# A nanobody against a plant ubiquitin-like domain

The starting design is a 119-residue nanobody that meets its target, a ubiquitin-like domain-containing protein from flowering plants (Mesangiospermae), largely through its CDR3 loop. All structures and binding effects described here are computed, and none has been measured.

Target sequence: MLVTNNNNNNNAKKLRVMVLPKCGTRKIPVDVNAGDNVGELRKELAKIPQRFQLSLPQEGYFFIYKQNVMDDDRSFRSHRVDHGDTIEIFNGSVSGDS

Starting nanobody: QVQLAETGGGLVQPGGARTLSCAASESDFSKYQVGWYRQAPGKPRELVAEILTSGDTNYGDSLKGRFTISRDNAANTVNLQMNNLAPEDTALYYCNAVRVYRKRLLDYWGQGTQVTVSS

The two are predicted to dock like this:
């Protein structure tokens, strides 16, 4: 009954992800834990000092990994993100497209 | 697959104007984010303008005010009006159409149309 092992001792693998705006050529390295939900990346991007800040869209944006939309509520690990991988930013929202 | 056709390029004198047009085959452009990008020799490709499915627009940092992107859903085209052109606007201009379908990014590019500004 060591339930805390999954939450506290994850030993989450540190990943450096390369965040790329669609229109940019400069990748911004961001360190995350593999077990973090992808939505945490939004918080990390908001912390970047203004002199280095990405031009994040005011109307919203979403993350793309290997041509698939990432779910904010899933972890980087569940999307199978590896160290050094590129996560792209696209403008707009992921609205009910079918 | 979506085929994108750019038109409207060519030689123009400094201070001149041009309208580029992007048309899609077999696809309803109203479902796509559509953008214009450009690439000059030896430079990276850069955003010129984009128009989202919402109608919201975004422009490259130095281009707002001179360039205007608009969508014509009846004609199934997206147009880029370029005013007060200068030699630094010389580039190959590409149309790009992006859509998310069932969590998959669909991302199409045209072959580009050259705009050359020279005195």
């Amino acid at each position: 009954m060591l339930v805390t092992n999954n939450n506290n001792n994850n030993n989450a693998k540190k990943l450096r992800v390369m965040v790329l705006p669609k229109c940019g050529t400069r990748k911004i390295p961001v360190d995350v834990n593999a077990g973090d939900n992808v939505g945490e990346l939004r918080k990390e991007l908001a912390k970047i000092p203004q002199r280095f800040q990405l031009s994040l869209p005011q109307e919203g944006y979403f993350f793309i990994y290997k041509q698939n939309v990432m779910d904010d509520d899933r972890s980087f690990r569940s999307h199978r993100v590896d160290h050094g991988d590129t996560i792209e930013i696209f403008n707009g929202s992921v609205s009910g497209d079918s | 697959q979506v085929q994108l056709a750019e038109t409207g390029g060519g030689l123009v004198q400094p201070g001149g104007a041009r309208t580029l047009s992007c048309a899609a085959s077999e696809s309803d452009f109203s479902k796509y984010q559509v953008g214009w990008y450009r690439q000059a020799p030896g430079k990276p490709r850069e955003l010129v303008a984009e128009i989202l499915t919402s109608g919201d627009t975004n422009y490259g940092d130095s281009l707002k005010g001179r360039f205007t992107i608009s969508r014509d859903n009846a004609a199934n085209t997206v147009n880029l009006q370029m005013n007060n052109l200068a030699p630094e606007d010389t580039a190959l201009y590409y149309c790009n159409a992006v859509r998310v379908y069932r969590k998959r990014l669909l991302d199409y590019w045209g072959q580009g149309t050259q705009v050359t500004v020279s005195s």

Numbering is sequential along each chain rather than following an antibody scheme. In CDR3, Val98, Val100 and Leu105 cover a hydrophobic patch on the target's strands (Phe62, Ile64 and Phe90) and nearby Val69. The backbones of binder Lys103 and Leu105 hydrogen-bond to those of target Val69 and Gln67, while binder Arg99 and Lys103 form salt bridges with target Asp97 and Asp71. From CDR2, Glu50 and Asn58 hydrogen-bond to target Asn91 and Glu59. Binder Tyr37 and Asn96 meet target Lys22.

Every mutation is in the binder. Each variant is built on and compared with the template, the best design so far.

## Y101R

Does Y101R strengthen binding to the target? Yes, predicted binding is stronger, and this variant becomes the template. In CDR3, both tyrosine and arginine only graze target Asp97 and Ser98. A positive charge could suit the nearby aspartate, but no salt bridge appears, so the contacts leave the gain unexplained.

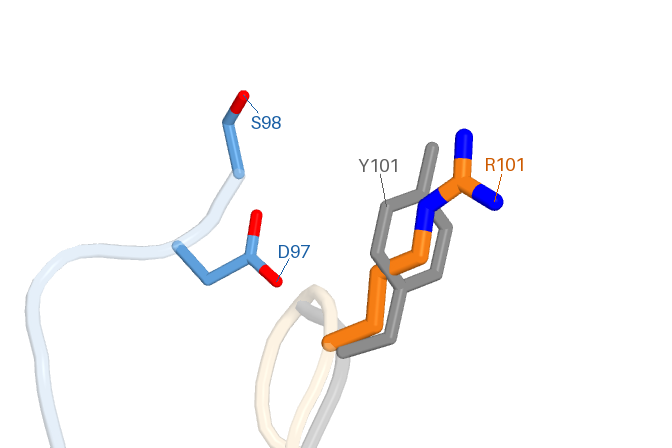
Y101R beside target Asp97 and Ser98, with the old side chain gray, the new one orange and target residues blue. The close-ups each come from a single predicted structure, whose polar contacts are dashed; the text follows the consensus of the predictions, so the two can differ.

## Q33K/R99L/R104V

Is the interaction likely to be reinforced by Q33K/R99L/R104V? No, it is likely to be badly undermined, and the model cannot place the binder reliably. In the template, CDR1's Gln33 hydrogen-bonds to the backbone of target Asn91, Arg99 pairs with target Asp97, and Arg104 brushes target Gln67 and Asn68. Leucine cannot keep the salt bridge, though any of these mutations could contribute.

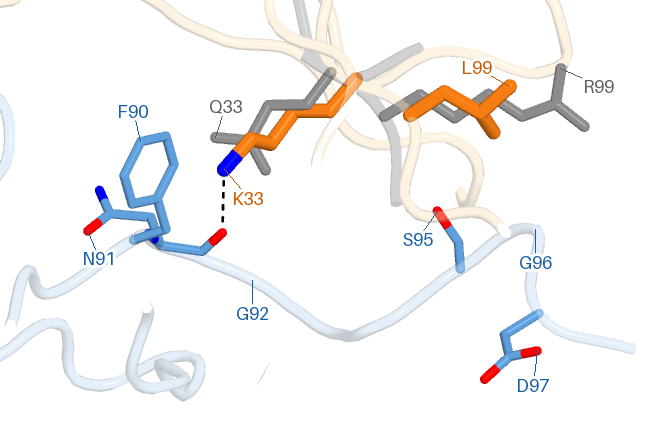
Q33K and R99L, with target Phe90, Asn91, Gly92 and Asp97.

## K103R/D107E

Does K103R/D107E make the binder less effective? No, it is predicted to be more effective, and both CDR3 mutations enter the template. Arg103 keeps lysine's backbone pairing with target Val69 and its salt bridge to Asp71, while adding packing and a further hydrogen bond to Val69. Glu107, a carbon longer than aspartate, turns a marginal contact with target Lys22 into a salt bridge. Both mutations plausibly help by keeping the charge and extending its reach.

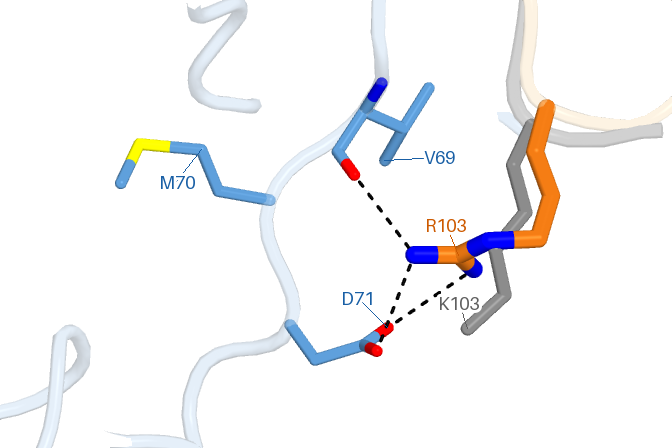
K103R, with target Val69, Met70 and Asp71.

## E50K/R103L/L105F

How does binding fare with E50K/R103L/L105F? It is predicted to be severely impaired, with no dependable pose. Lys50 reverses the charge of a residue that hydrogen-bonds to target Asn91, Leu103 cannot form a salt bridge with target Asp71, and Phe105 enlarges a side chain fitted against target Ile64 and Phe90. Their separate effects cannot be told apart.

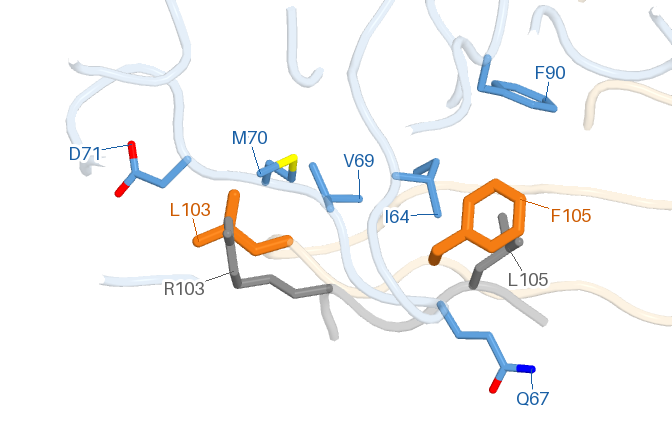
L105F and R103L, with target Ile64, Gln67, Val69, Asp71 and Phe90.

## L105H/E107D

Is L105H/E107D bad news for binding? Yes, the prediction is very bad news, and the binder finds no convincing position. Histidine brings a polar ring to the spot where leucine lies against target Ile64 and Phe90, and aspartate shortens the reach toward target Lys22. Earlier designs dock with Asp107, which casts more suspicion on His105 without isolating it.

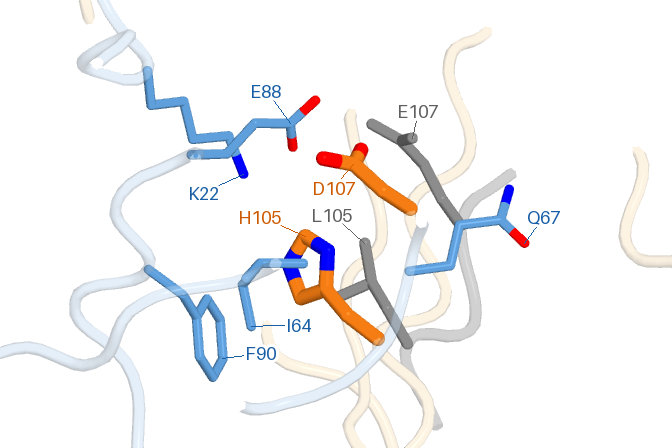
L105H and E107D, with target Lys22, Ile64, Gln67 and Phe90.

## T53S/V98N

Does T53S/V98N tighten the binder's hold? No, modelled binding gets weaker. Position 53 in CDR2 has no lasting target contact as either residue, and Asn98 rests on target Phe90 as valine does. Elsewhere, binder Arg102 loses a backbone hydrogen bond to target Asp97. That may matter, but the contacts do not show which mutation causes it.

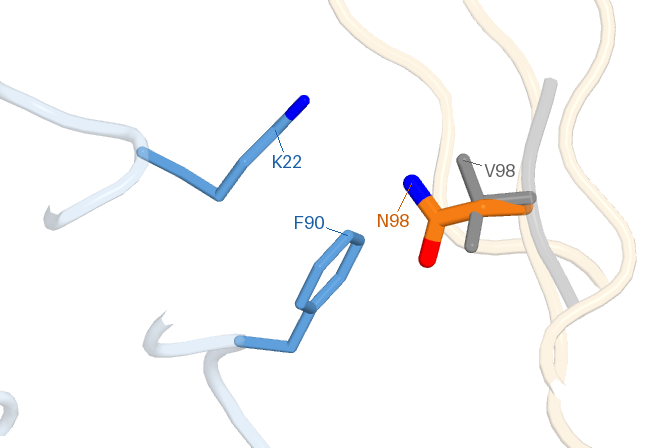
V98N, with target Lys22 and Phe90.

## E50N

Is E50N likely to reinforce the interaction? No, it is expected to undermine it greatly. Glu50 hydrogen-bonds to target Asn91, whereas the shorter, neutral asparagine loses that bond and merely skims target Cys23. Binder Tyr37 also stops packing against target Lys22, and new packing elsewhere does not compensate. This lone mutation suggests that glutamate's reach, charge or both help to seat the binder.

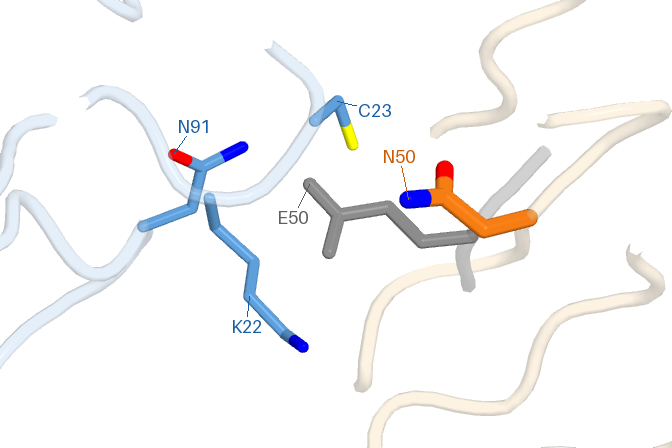
E50N, with target Lys22, Cys23 and Asn91.

## Q33N/D56S/V98N

Does Q33N/D56S/V98N leave the binder less effective? No, it is computed to be more effective, and all three mutations join the template. Ser56 removes a CDR2 negative charge close to target Glu59, and binder Asn58 regains its hydrogen bond to that glutamate. Asn33 gives up glutamine's bond to the backbone of target Asn91, while Asn98 stays on target Phe90.

Relief of charge repulsion is a plausible explanation, though it is not tested alone. V98N also appears in the weaker T53S/V98N variant, so its own effect is unclear.

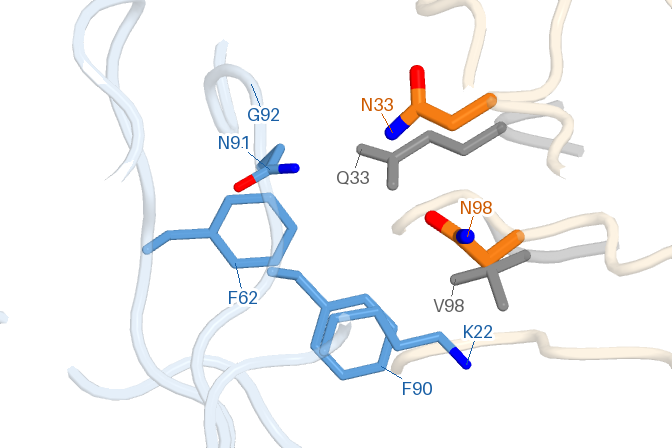
Q33N and V98N, with target Lys22, Phe62, Phe90, Asn91 and Gly92.

## N33D/R102Y

What is the binding outcome of N33D/R102Y? Predicted binding is impaired. Position 33 remains in only faint contact with target Asn91, but now carries a charge. Tyr102 loses arginine's backbone hydrogen bond to target Asp97, and binder Ser56 replaces Asn58 as the partner of target Glu59. Losing the bond and positive charge near Asp97 may account for some of the decline.

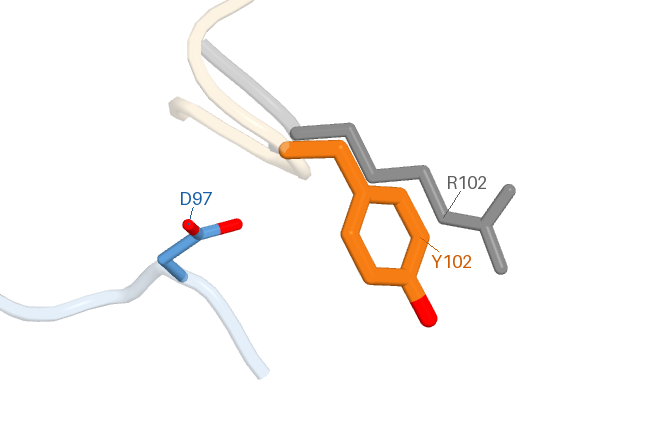
R102Y, with target Asp97.

## N96Q/R101Y/L105F

Does N96Q/R101Y/L105F spell trouble for binding? Yes, serious trouble in the model. Gln96 has only glancing contacts, and Tyr101 undoes an earlier gain. Phe105 keeps leucine's contacts and also reaches target Phe62, but binder Asn98 leaves target Phe90, and target Lys22 trades its salt bridge with binder Glu107 for one with Glu50. The larger ring may be displacing its neighbors, although the other mutations cloud that reading.

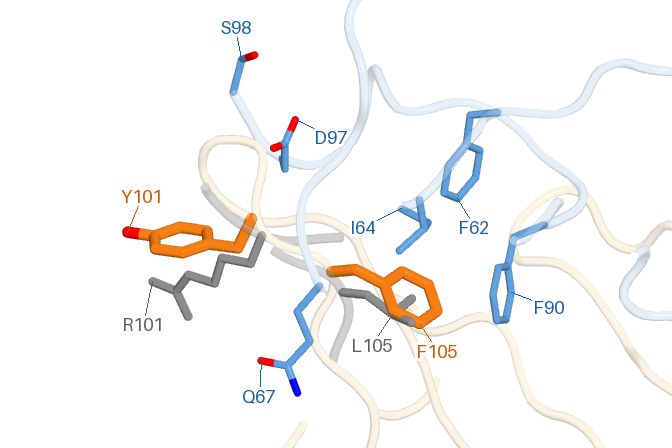
L105F and R101Y, with target Phe62, Ile64, Gln67, Phe90 and Asp97.

## E50S/N58Y/R102N

Does E50S/N58Y/R102N strengthen binding? No, binding is predicted to weaken. Ser50 removes a negative charge near target Glu59, but also gives up the hydrogen bond and packing with target Asn91. Tyr58 swaps a hydrogen bond to Glu59 for packing on target Pro57, and Asn102 loses touch with target Asp97. New bonds from binder Ser54 and Ser56 to Glu59 apparently cannot make up for these losses.

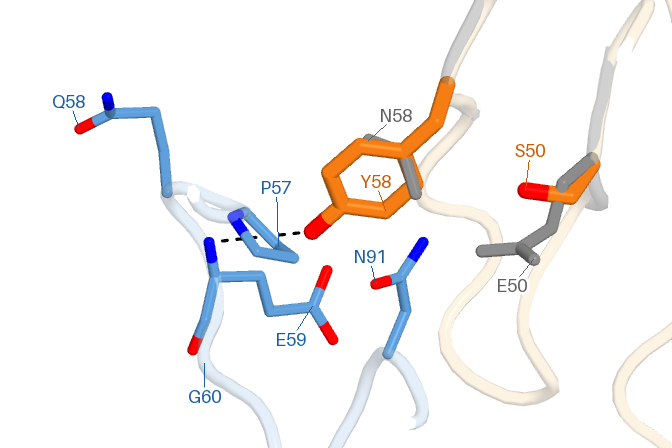
N58Y and E50S, with target Pro57, Glu59 and Asn91.

## R101Q

Is the interaction likely to be reinforced by R101Q? No, it is likely left about as it is, and the template keeps Arg101. Glutamine, like arginine, hardly meets target Asp97. Since a neutral residue does as well, the earlier gain over tyrosine probably does not depend on positive charge. A flexible polar side chain may simply suit this position better than an aromatic ring.

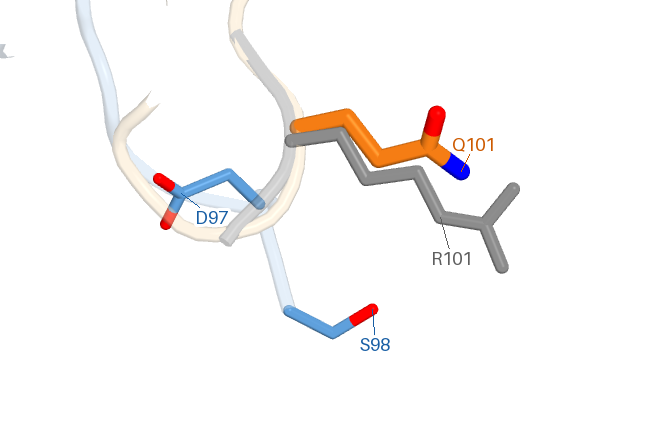
R101Q, with target Asp97 and Ser98.

## V100F

Does V100F render the binder less effective? Yes, far less effective in the prediction. Valine sits against target Phe62 and Val69, and phenylalanine extends that contact to Ile64 and Phe90. Meanwhile, binder Glu50 and Leu52 stop packing against target Asn91. The ring seems too bulky for this spot, touching more of the hydrophobic patch at the expense of the fit beside it.

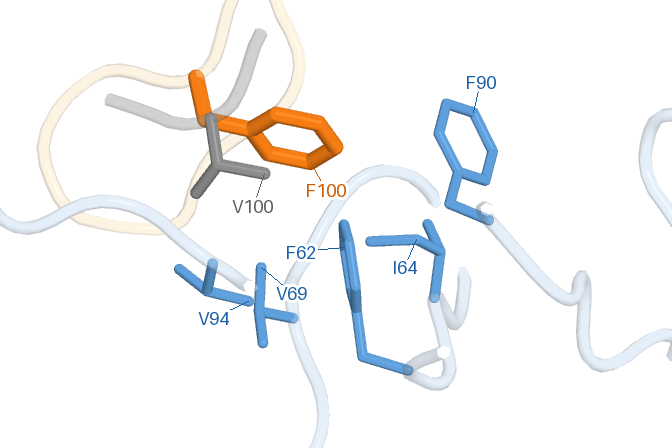
V100F, with target Phe62, Ile64, Val69, Phe90 and Val94.

## N96W/R99N/R102P

What becomes of binding with N96W/R99N/R102P? It is predicted to be heavily impaired, and no trustworthy pose emerges. Trp96 puts a large ring where asparagine only brushes target Lys22. Pro102 restricts the CDR3 backbone and removes its amide hydrogen at a position that bonds to target Asp97. Arg99 no longer has a steady target contact in this template, so crowding or loop distortion seems likelier than a lost salt bridge.

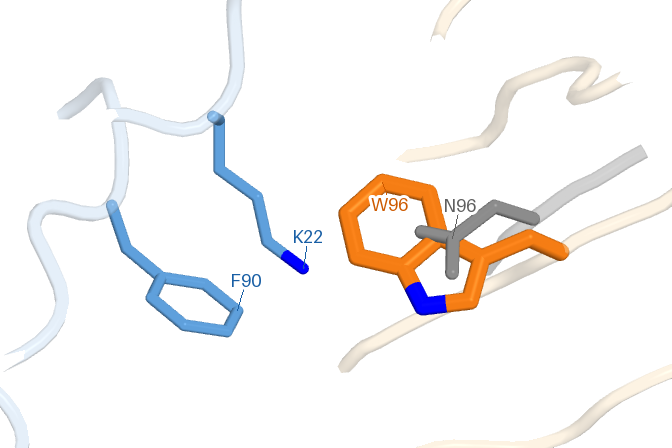
N96W, with target Lys22 and Phe90.

## L105F/E107Q

Is L105F/E107Q bad news for the binder? Yes, computed binding is much worse. Phe105 again adds contact with target Phe62, while neutral Gln107 loses the salt bridge to target Lys22 and most of its contact with Phe90. Binder Glu50 pairs with Lys22 instead. Every variant carrying Phe105 fares very poorly, which suggests a size limit, but none tests it alone.

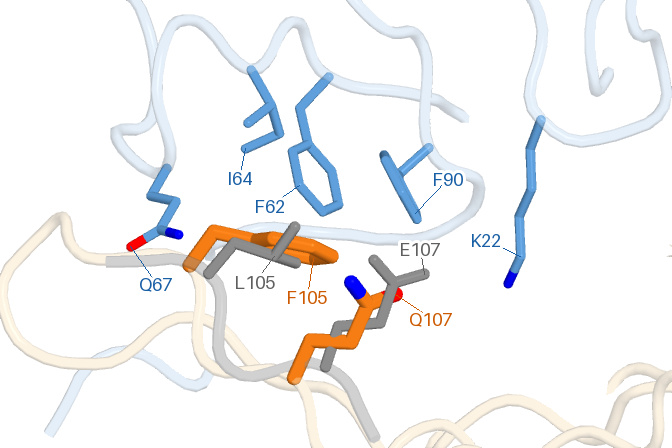
L105F and E107Q, with target Lys22, Phe62, Ile64, Gln67 and Phe90.

## L52F/N96S/R103F

Does L52F/N96S/R103F make binding stronger? No, it gets weaker in the model. Phe52 extends CDR2's packing to target Gly92, and Ser96 gains a hydrogen bond to target Lys22. Phe103 keeps the backbone pairing with target Val69 and removes a like charge near target Arg74, but loses the extra bond to Val69 and the salt bridge to Asp71. Those losses may outweigh the gains.

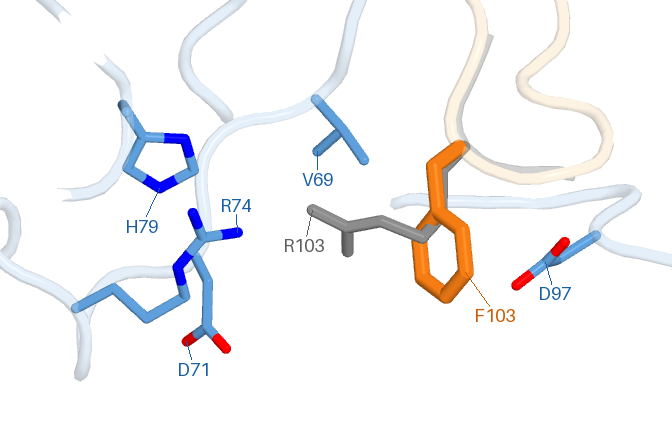
R103F, with target Val69, Asp71, Arg74, His79 and Asp97.

## N96D

Is N96D likely to reinforce the interaction? No, it likely leaves it much the same, and the template keeps Asn96. Aspartate turns a faint contact with target Lys22 into a salt bridge, while target Glu59 switches from binder Asn58 to Ser54 and Ser56. Lys22 already pairs with binder Glu107, so another acid may add little beyond the cost of shedding its bound water.

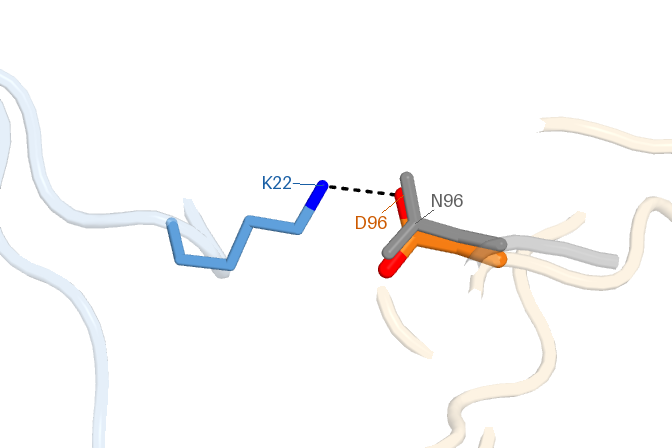
N96D, with target Lys22.

## R99N/R104L/L105G

Does R99N/R104L/L105G make the binder less effective? Yes, it is expected to be far less effective, and its position on the target becomes uncertain. Asn99 replaces a residue with no steady contact, and Leu104 cannot make arginine's side-chain hydrogen bonds, which may include the bond to target Asn68. Gly105 removes the side chain covering target Ile64 and Phe90 and loosens the backbone that pairs with Gln67. That is a plausible main cause, though not an isolated one.

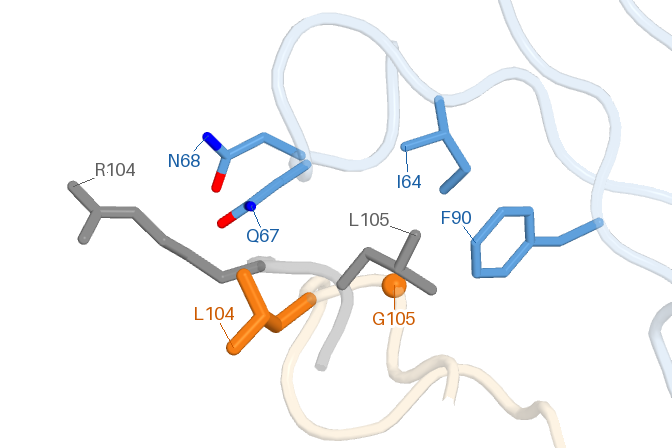
L105G and R104L, with target Ile64, Gln67, Asn68 and Phe90.

## The best design and what this target wants

The best design carries Q33N/D56S/V98N/Y101R/K103R/D107E. Its predicted binding is far better than that of the starting nanobody, and the modelled interface is moderately confident.

Final nanobody: QVQLAETGGGLVQPGGARTLSCAASESDFSKYNVGWYRQAPGKPRELVAEILTSGSTNYGDSLKGRFTISRDNAANTVNLQMNNLAPEDTALYYCNANRVRRRRLLEYWGQGTQVTVSS

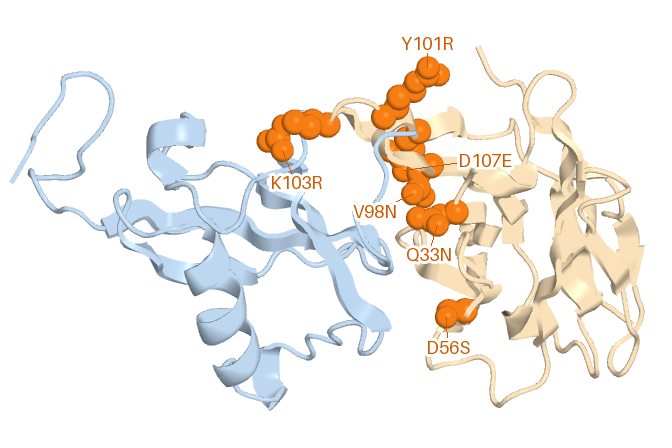
The final complex, with the target pale blue, the binder pale orange and the side chains that differ from the start as orange spheres.

The predictions favor modestly sized aliphatic side chains on the target's Phe62, Ile64, Val69 and Phe90 patch: valine at binder position 100 and leucine at 105. Backbone hydrogen bonds from binder positions 103 and 105 to target Val69 and Gln67 hold CDR3 alongside it.

Around that core, they favor long polar side chains that reach their partners. Binder Glu50 meets target Asn91, Arg103 meets Asp71, and Glu107 meets Lys22. Binder Arg102 and Arg104, near target Asp97 and Asn68, also appear worth keeping. Near target Glu59, the best design uses neutral Ser56 and Asn58, while position 101 accepts arginine or glutamine. Of these preferences, only those at 50, 100 and 101 rest on single mutations.

The predictions argue against phenylalanine at 100, a ring or glycine at 105, shortening Glu50, and giving up the charge at 103 or 107. They show no benefit from another acid at 96. On this target, added contacts do not reliably improve predicted binding, especially when they disturb the existing fit.